# Fitting a nanobody to thioredoxin-3

The starting design is a nanobody that rests its CDR3 loop against eukaryotic thioredoxin-3, with some help from its framework.

Target sequence: MSKVIHVTSNEELDKYLQHQRVVVDFSAEWCGPCRAIAPVFDKLSNEFTTFTFVHVDIDKVNTHPIVKEIRSVPTFYFYVNGAKVSEFSGANEATLRSTLEANI

Starting nanobody: QVQLVESGGGLVQAGGSLRLSCAASGITFSDYSMAWYRQDPGKQRALVARIYTDGSTDYDDSVKGRFTISRDNAKNTVHLQMNSLKPEDTAVYYCNARNSDFGEFYWGQGTQVTVSS

Structure prediction before any mutation:
């Protein structure tokens, strides 16, 4: 069962960024690699239960300052105690897993 | 370095026409779908028209029959022919390029269109 939270507003995104450990998948519906990695992100949400997994559609949450930074999709941002500690772009399962492991 | 440079905006009376152009550099243009978006102050950017790599098009309902998107892959340009302009069409118009296979996208800086009544 997926534990991924699909935010639809700036306020919702801000709310979840306050959690202790957060990974955000910035995505778009038109993006092939985004669709390819989505099942992996869902699976990982059940394996790394100390993280809050958040999905953001950049076309629907497009006025948020963080979303305005995104230059390709998918892009993953990692937050610990409210601070961004890592980021990468591209549908890479190995990088996604290793980055989660590094920030438990 | 990728650049999308819009031109052709300006002031025009209602009922008039404008032709917007967007010149792209730094991409393999034929691999990108191209679009025009517009933004009213305080609002999100909204799709106006898109032209896909195969030449097929999509239009917002509010501009169908009045606006025509076209592309010239030899010149790396996309155009928006805007006819029968209305004051409601007043906005900043942005060129957009995206490649769905690699998740890449780019925006221009925008060009102002102002339609006076």
């Amino acid at each position: 069962m997926s534990k991924v939270i699909h935010v639809t507003s700036n306020e919702e995104l801000d709310k979840y960024l306050q959690h202790q450990r957060v990974v955000v998948d910035f995505s778009a519906e038109w993006c092939g690699p985004c669709r390819a990695i989505a099942p992996v992100f869902d699976k990982l949400s059940n394996e790394f239960t100390t993280f809050t997994f958040v999905h953001v559609d950049i076309d629907k949450v497009n006025t948020h300052p963080i979303v305005k930074e995104i230059r390709s999709v998918p892009t993953f941002y990692f937050y610990v105690n409210g601070a961004k500690v890592s980021e990468f772009s591209g549908a890479n399962e190995a990088t996604l897993r290793s980055t989660l492991e590094a920030n438990i | 370095q990728v650049q999308l440079v819009e031109s052709g905006g300006g002031l025009v009376q209602a009922g008039g026409s404008l032709r917007l152009s967007c010149a792209a550099s730094g991409i393999t243009f034929s691999d990108y779908s191209m679009a025009w978006y517009r933004q009213d102050p305080g609002k999100q950017r909204a799709l106006v028209a898109r032209i896909y790599t195969d030449g097929s098009t999509d239009y917002d309902d509010s501009v169908k029959g009045r606006f025509t998107i076209s592309r010239d892959n030899a010149k790396n340009t996309v155009h928006l022919q805007m006819n029968s302009l209305k004051p409601e069409d007043t906005a900043v118009y942005y060129c957009n390029a995206r490649n769905s296979d690699f998740g890449e996208f780019y925006w221009g800086q925008g060009t102002q269109v102002t339609v006076s009544s």

Numbering runs sequentially along each chain, without an antibody scheme. In CDR3, Arg98 and Ser100 lean on target Trp30, while Phe105 sits among target Trp30, Ile58, Ile70, Arg71 and Ser72. Backbone hydrogen bonds join Ser100 to target Gly32 and Gly103 to target Val73. Framework Gln44 meets target Asn62.

All structures here are computed models, and the outcomes are predictions drawn from them, not measurements. Each mutant is made from and compared with the best design so far, called the template.

## The CDR3 tip

What do F102L and E104L do? Phe102 only brushes target Pro33 and Val73, and Glu104 grazes target Trp30.

Result: Predicted affinity is higher, and both edits enter the template. The leucines keep those faint contacts, and Leu104 also brushes target Ser72. Contacts explain little here, though removing a charge near a nonpolar surface may help.

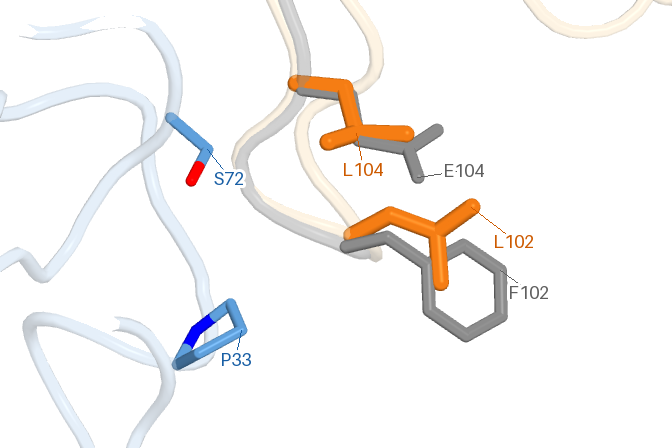
F102L and E104L beside target Pro33 and Ser72, with old side chains gray, new ones orange and target residues blue. In every panel, a dashed line is a polar contact in that particular model; the text counts only contacts that most of the models share.

How does G103F fare, adding a side chain where glycine offers only its backbone bond to target Val73?

Result: The modelled interaction gets stronger, and Phe103 is carried forward. It keeps the bond and lies against target Trp30, Cys31, Pro33 and Val73. Gln44 gains contacts with target Asn10, Lys60 and Val61, while Ser100 loses its packing and backbone bond. Covering the nonpolar patch probably outweighs that loss.

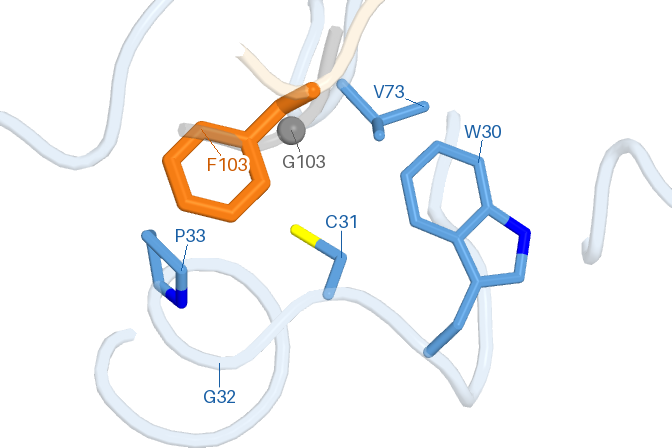
G103F with target Trp30, Cys31, Gly32, Pro33 and Val73.

What about S100W with F103W? Ser100 now just skims target Trp30, and Phe103 covers the nonpolar patch.

Result: This mutant ranks far worse. Trp100 reaches target Trp30, Trp103 keeps the patch contacts, and Arg98 gains a salt bridge to target Asp59, but framework Trp107 leaves target Asn62. One or both tryptophans may be too bulky, although the contacts give no clear cause.

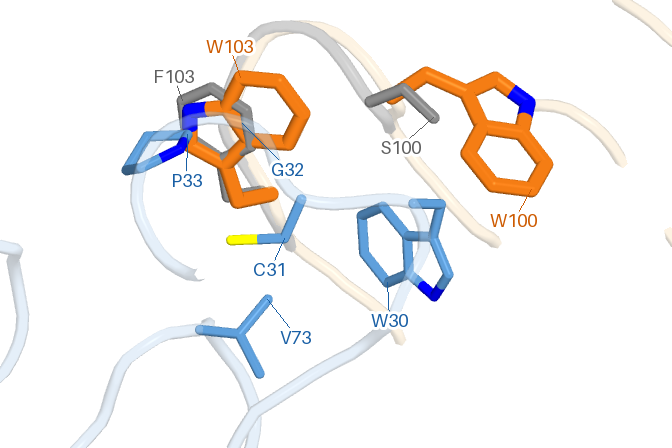
S100W and F103W near target Trp30, Pro33 and Val73.

## Around target Trp30 and Arg71

What follows from R98T and F105G? Arg98 rests on target Trp30, and Phe105 occupies the pocket between that ring and target Ile58, Ile70, Arg71 and Ser72.

Result: Predicted affinity is far lower. The nanobody has no reliable placement, plausibly because glycine empties the pocket, though losing Arg98 could also matter.

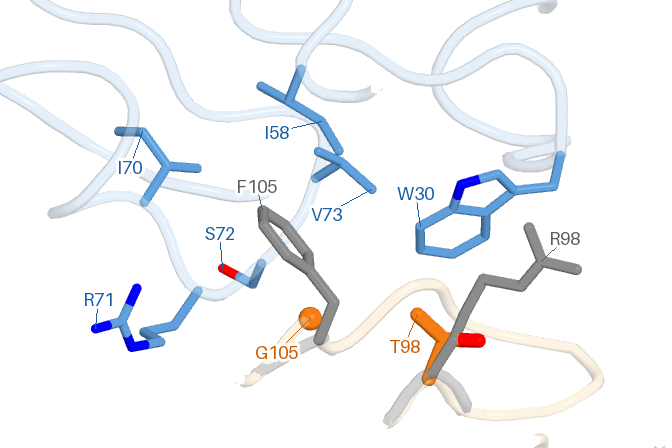
R98T and F105G overlaid on the template's pose, with target Trp30, Ile58 and Ile70.

How do F103P and F105V compare with the phenylalanines, which fill the patch and pocket and form backbone bonds to target Val73 and Arg71?

Result: The mutant is expected to be a much weaker binder, and its position on the target is uncertain. Proline lacks a backbone NH and valine has a short reach, so either could be responsible.

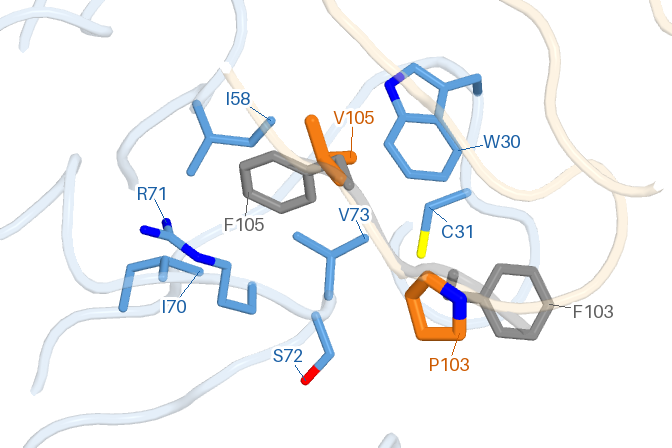
F103P and F105V overlaid on the template's pose, with target Trp30, Arg71 and Val73.

What happens with R98W and F105Y, at two positions that both touch target Trp30?

Result: The ranking is far worse, with no trustworthy pose. The pocket may not accommodate an added hydroxyl, or Trp98 may crowd the loop. The pair cannot separate these possibilities.

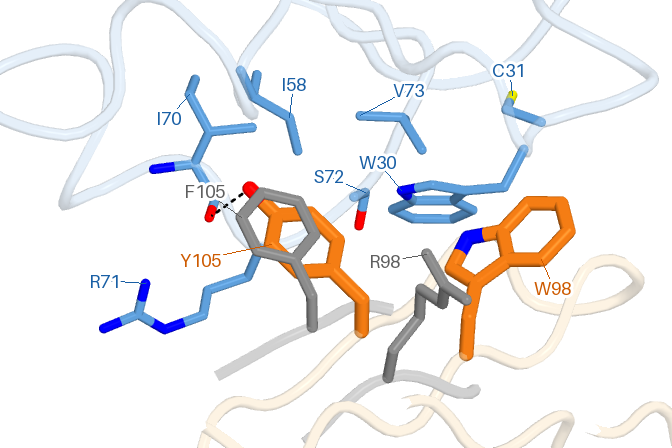
R98W and F105Y with target Trp30, Ile58 and Ile70.

What does F103M do in place of the ring covering target Trp30, Cys31, Pro33 and Val73?

Result: Predicted affinity is about the same, and the template keeps Phe103. Methionine touches the same residues and retains the backbone bond, suggesting that this patch needs nonpolar coverage more than aromaticity.

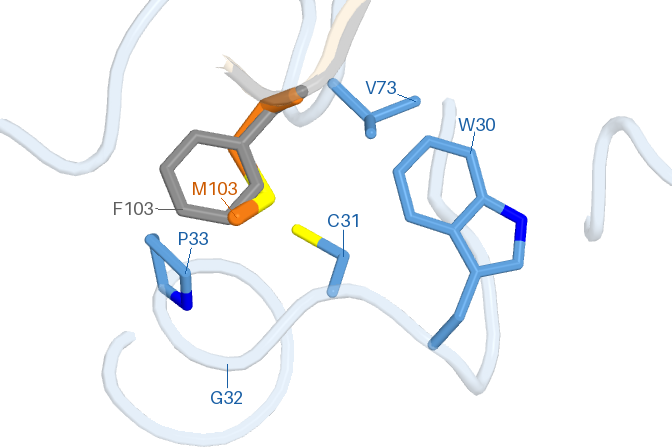
F103M against target Trp30, Cys31, Pro33 and Val73.

What comes of Y106N, where the tyrosine lies against target Arg71?

Result: The modelled interaction gets much weaker. Asn106 hydrogen-bonds to that arginine, and framework Gln39 and Arg45 pick up target Thr63. A hydrogen bond that competes with water is probably a poor substitute for a broad ring against arginine.

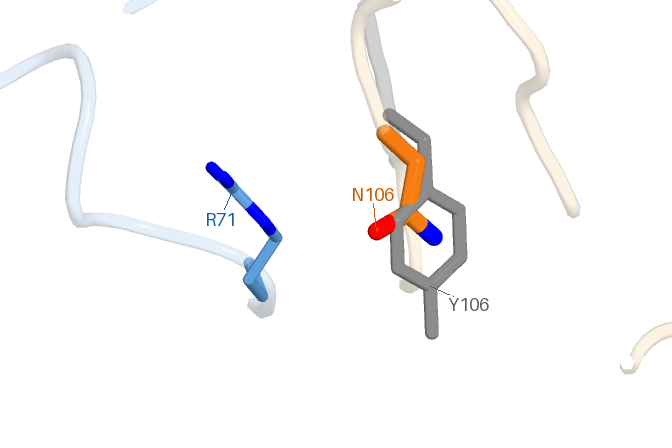
Y106N beside target Arg71.

How does F105L behave alone, replacing the ring that touches target Trp30, Ile58, Ile70, Arg71 and Ser72?

Result: A far weaker binder is expected. Leu105 keeps target Ile58 and Arg71, including the backbone bond, but loses the others. Gln39 gains target Thr63, and Trp107 leaves target Asn62. Hydrophobicity alone seems insufficient, since leucine lacks the ring's flat reach across the pocket.

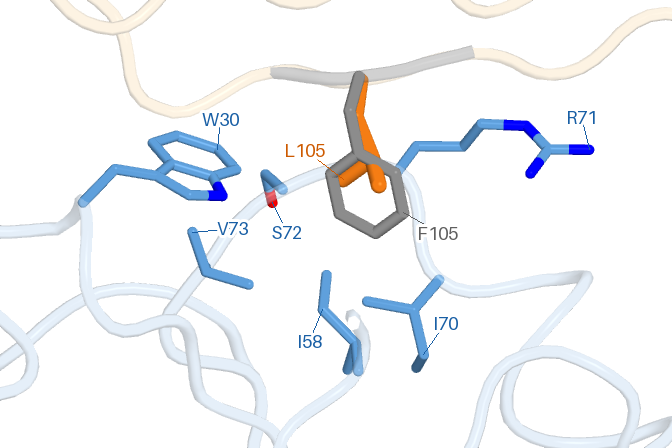
F105L among target Trp30, Ile58, Ile70, Arg71 and Ser72.

What if F103Q and F105H replace the phenylalanines in the patch and pocket?

Result: Predicted affinity falls sharply, and no dependable pose emerges. Both replacements are more polar, so burying them on these largely nonpolar surfaces likely costs more, though their shares are unknown.

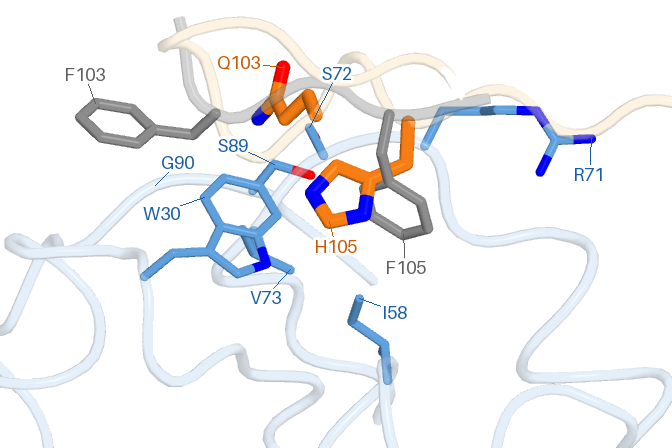
F103Q and F105H overlaid on the template's pose, with target Trp30, Ile58 and Val73.

Where do R98Y and L104F lead? Arg98 contacts target Trp30, and Leu104 now rests on target Ser72.

Result: The mutant ranks much worse. Phe104 keeps its neighbor, but the nanobody shifts. Tyr98 takes the nonpolar patch and bonds to the backbone of target Val73, while Phe103 reaches target Gly90. Gln44 loses its hydrogen bonds to target Asn10 and Asn62. Tyr98 may be competing for Phe103's site.

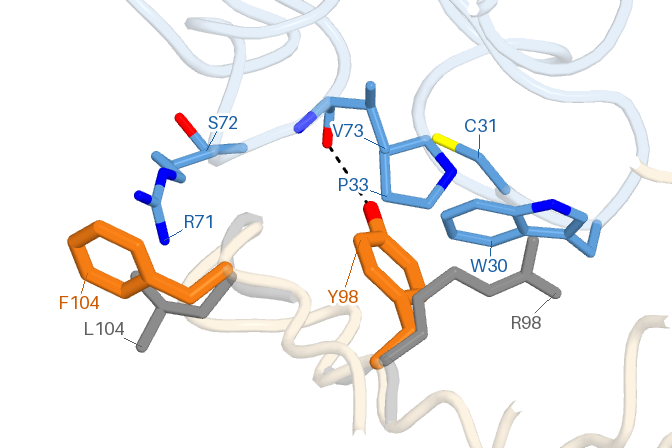
R98Y and L104F near target Trp30, Pro33 and Ser72, with the template overlaid on the new pose.

## CDR2 and the residues facing target Trp30

What is the effect of D58E with S100Y? The binder's Asp58, in CDR2, has no consistent target contact, and Ser100 only grazes target Trp30.

Result: This mutant is expected to be a stronger binder, and both edits join the template. Tyr100 settles against target Trp30, and Arg98 gains a salt bridge to target Asp59. Glu58 also lacks a consistent contact, so tyrosine is the likelier contributor, but neither edit is tested alone.

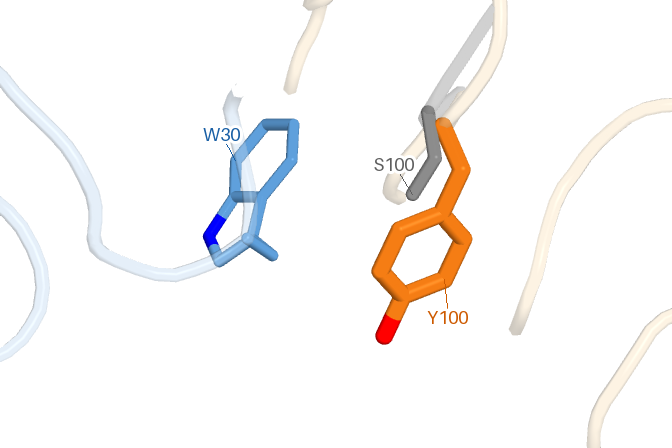
S100Y beside target Trp30.

What does F103A change, trimming the ring that spans target Trp30, Cys31, Pro33 and Val73?

Result: Predicted affinity is lower. Alanine retains only the packing and backbone bond with target Val73, which supports the idea that a longer nonpolar side chain earns its place by covering the patch.

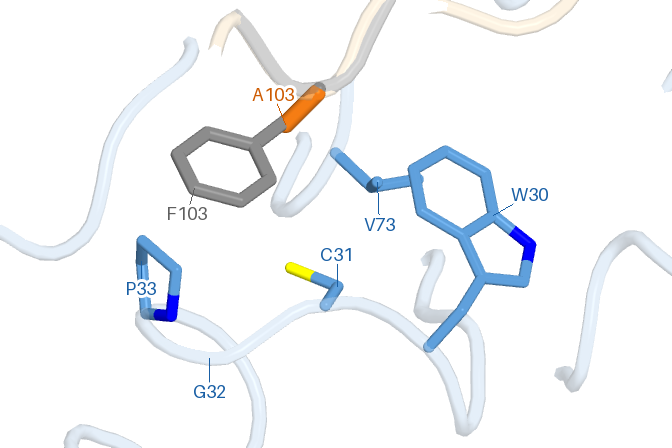
F103A with target Trp30, Cys31, Pro33 and Val73.

How do R98Y and F103W act together? Arg98 holds target Trp30 and Asp59, while Phe103 covers the patch.

Result: The modelled interaction gets far weaker. The pose shifts again, with Tyr98 on the patch and Trp103 against target Pro33 and Gly90. The salt bridge disappears, as do Gln44's bonds to target Asn10 and Asn62. Both shifted mutants share R98Y, making it the likely driver.

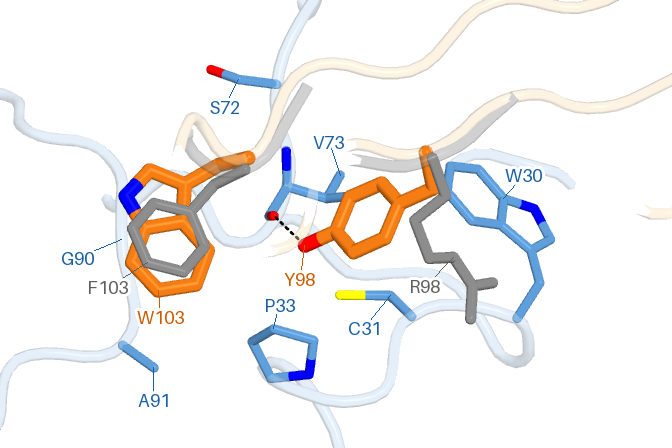
R98Y and F103W near target Trp30, Pro33 and Gly90, with the template overlaid on the new pose.

And R98H with F103V, replacing the same salt-bridging arginine and patch-covering ring?

Result: This pair ranks far worse and cannot be placed with confidence. Histidine is shorter and mostly neutral, so it probably cannot maintain the salt bridge, and valine would cover less surface.

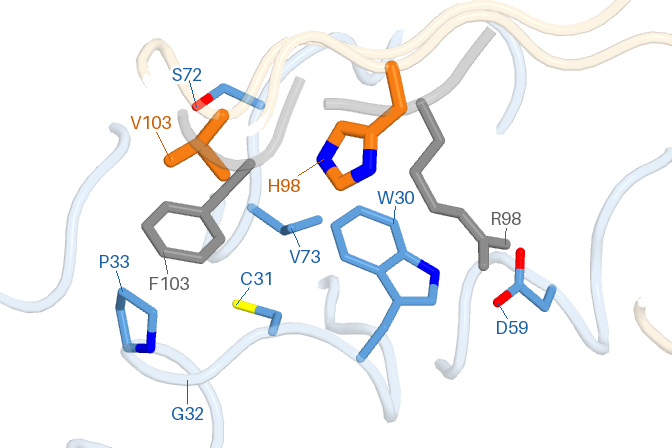
R98H and F103V with target Trp30, Pro33, Asp59 and Val73.

What about Y100F and L104I, where Tyr100 touches target Trp30 and Leu104 touches target Ser72?

Result: Predicted affinity is much lower, so the template stands. Both new residues keep the same partners, leaving the drop unexplained by contacts. The missing hydroxyl or isoleucine's branching near the backbone could matter.

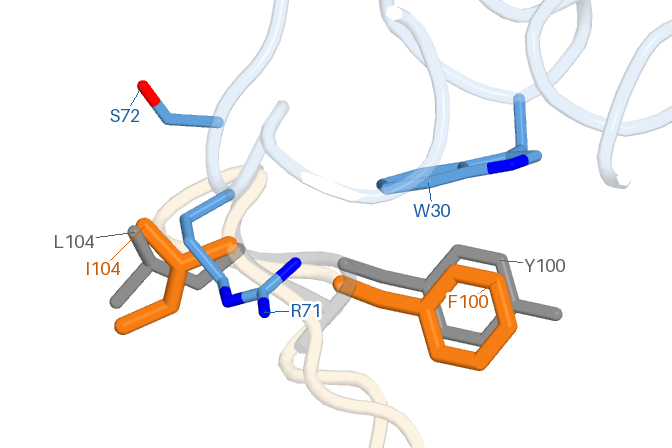
Y100F and L104I near target Trp30, Arg71 and Ser72.

## The whole interface

The best design carries D58E, S100Y, F102L, G103F and E104L. It ranks far better than the start, and its interface is confidently predicted.

Final nanobody: QVQLVESGGGLVQAGGSLRLSCAASGITFSDYSMAWYRQDPGKQRALVARIYTDGSTEYDDSVKGRFTISRDNAKNTVHLQMNSLKPEDTAVYYCNARNYDLFLFYWGQGTQVTVSS

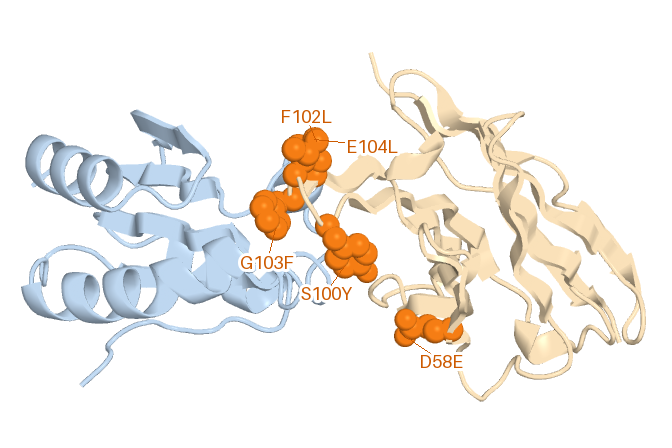
The final complex, with the target pale blue, the binder pale orange and side chains that differ from the start as orange spheres.

The predictions favor a CDR3 that surrounds target Trp30 and makes backbone bonds to target Arg71 and Val73. Single edits give the clearest lessons: phenylalanine at binder position 105 to span the pocket, phenylalanine or methionine at 103 to cover the nonpolar patch, and tyrosine at 106 against target Arg71.

Paired edits suggest keeping Arg98 for target Trp30 and Asp59, Tyr100 for target Trp30, and leucines at 102 and 104. Framework Gln44, Arg45 and Trp107 add support around target Asn62, although Arg45 sits near the like charge of target Lys68.

The models disfavor trimming 103 to alanine or glycine and exchanging the rings at 105 or 106 for smaller side chains. Every pair that replaces Arg98, puts tryptophan at 103 or makes 105 more polar also ranks far worse. Side chains that fit each site appear to matter more than added bulk.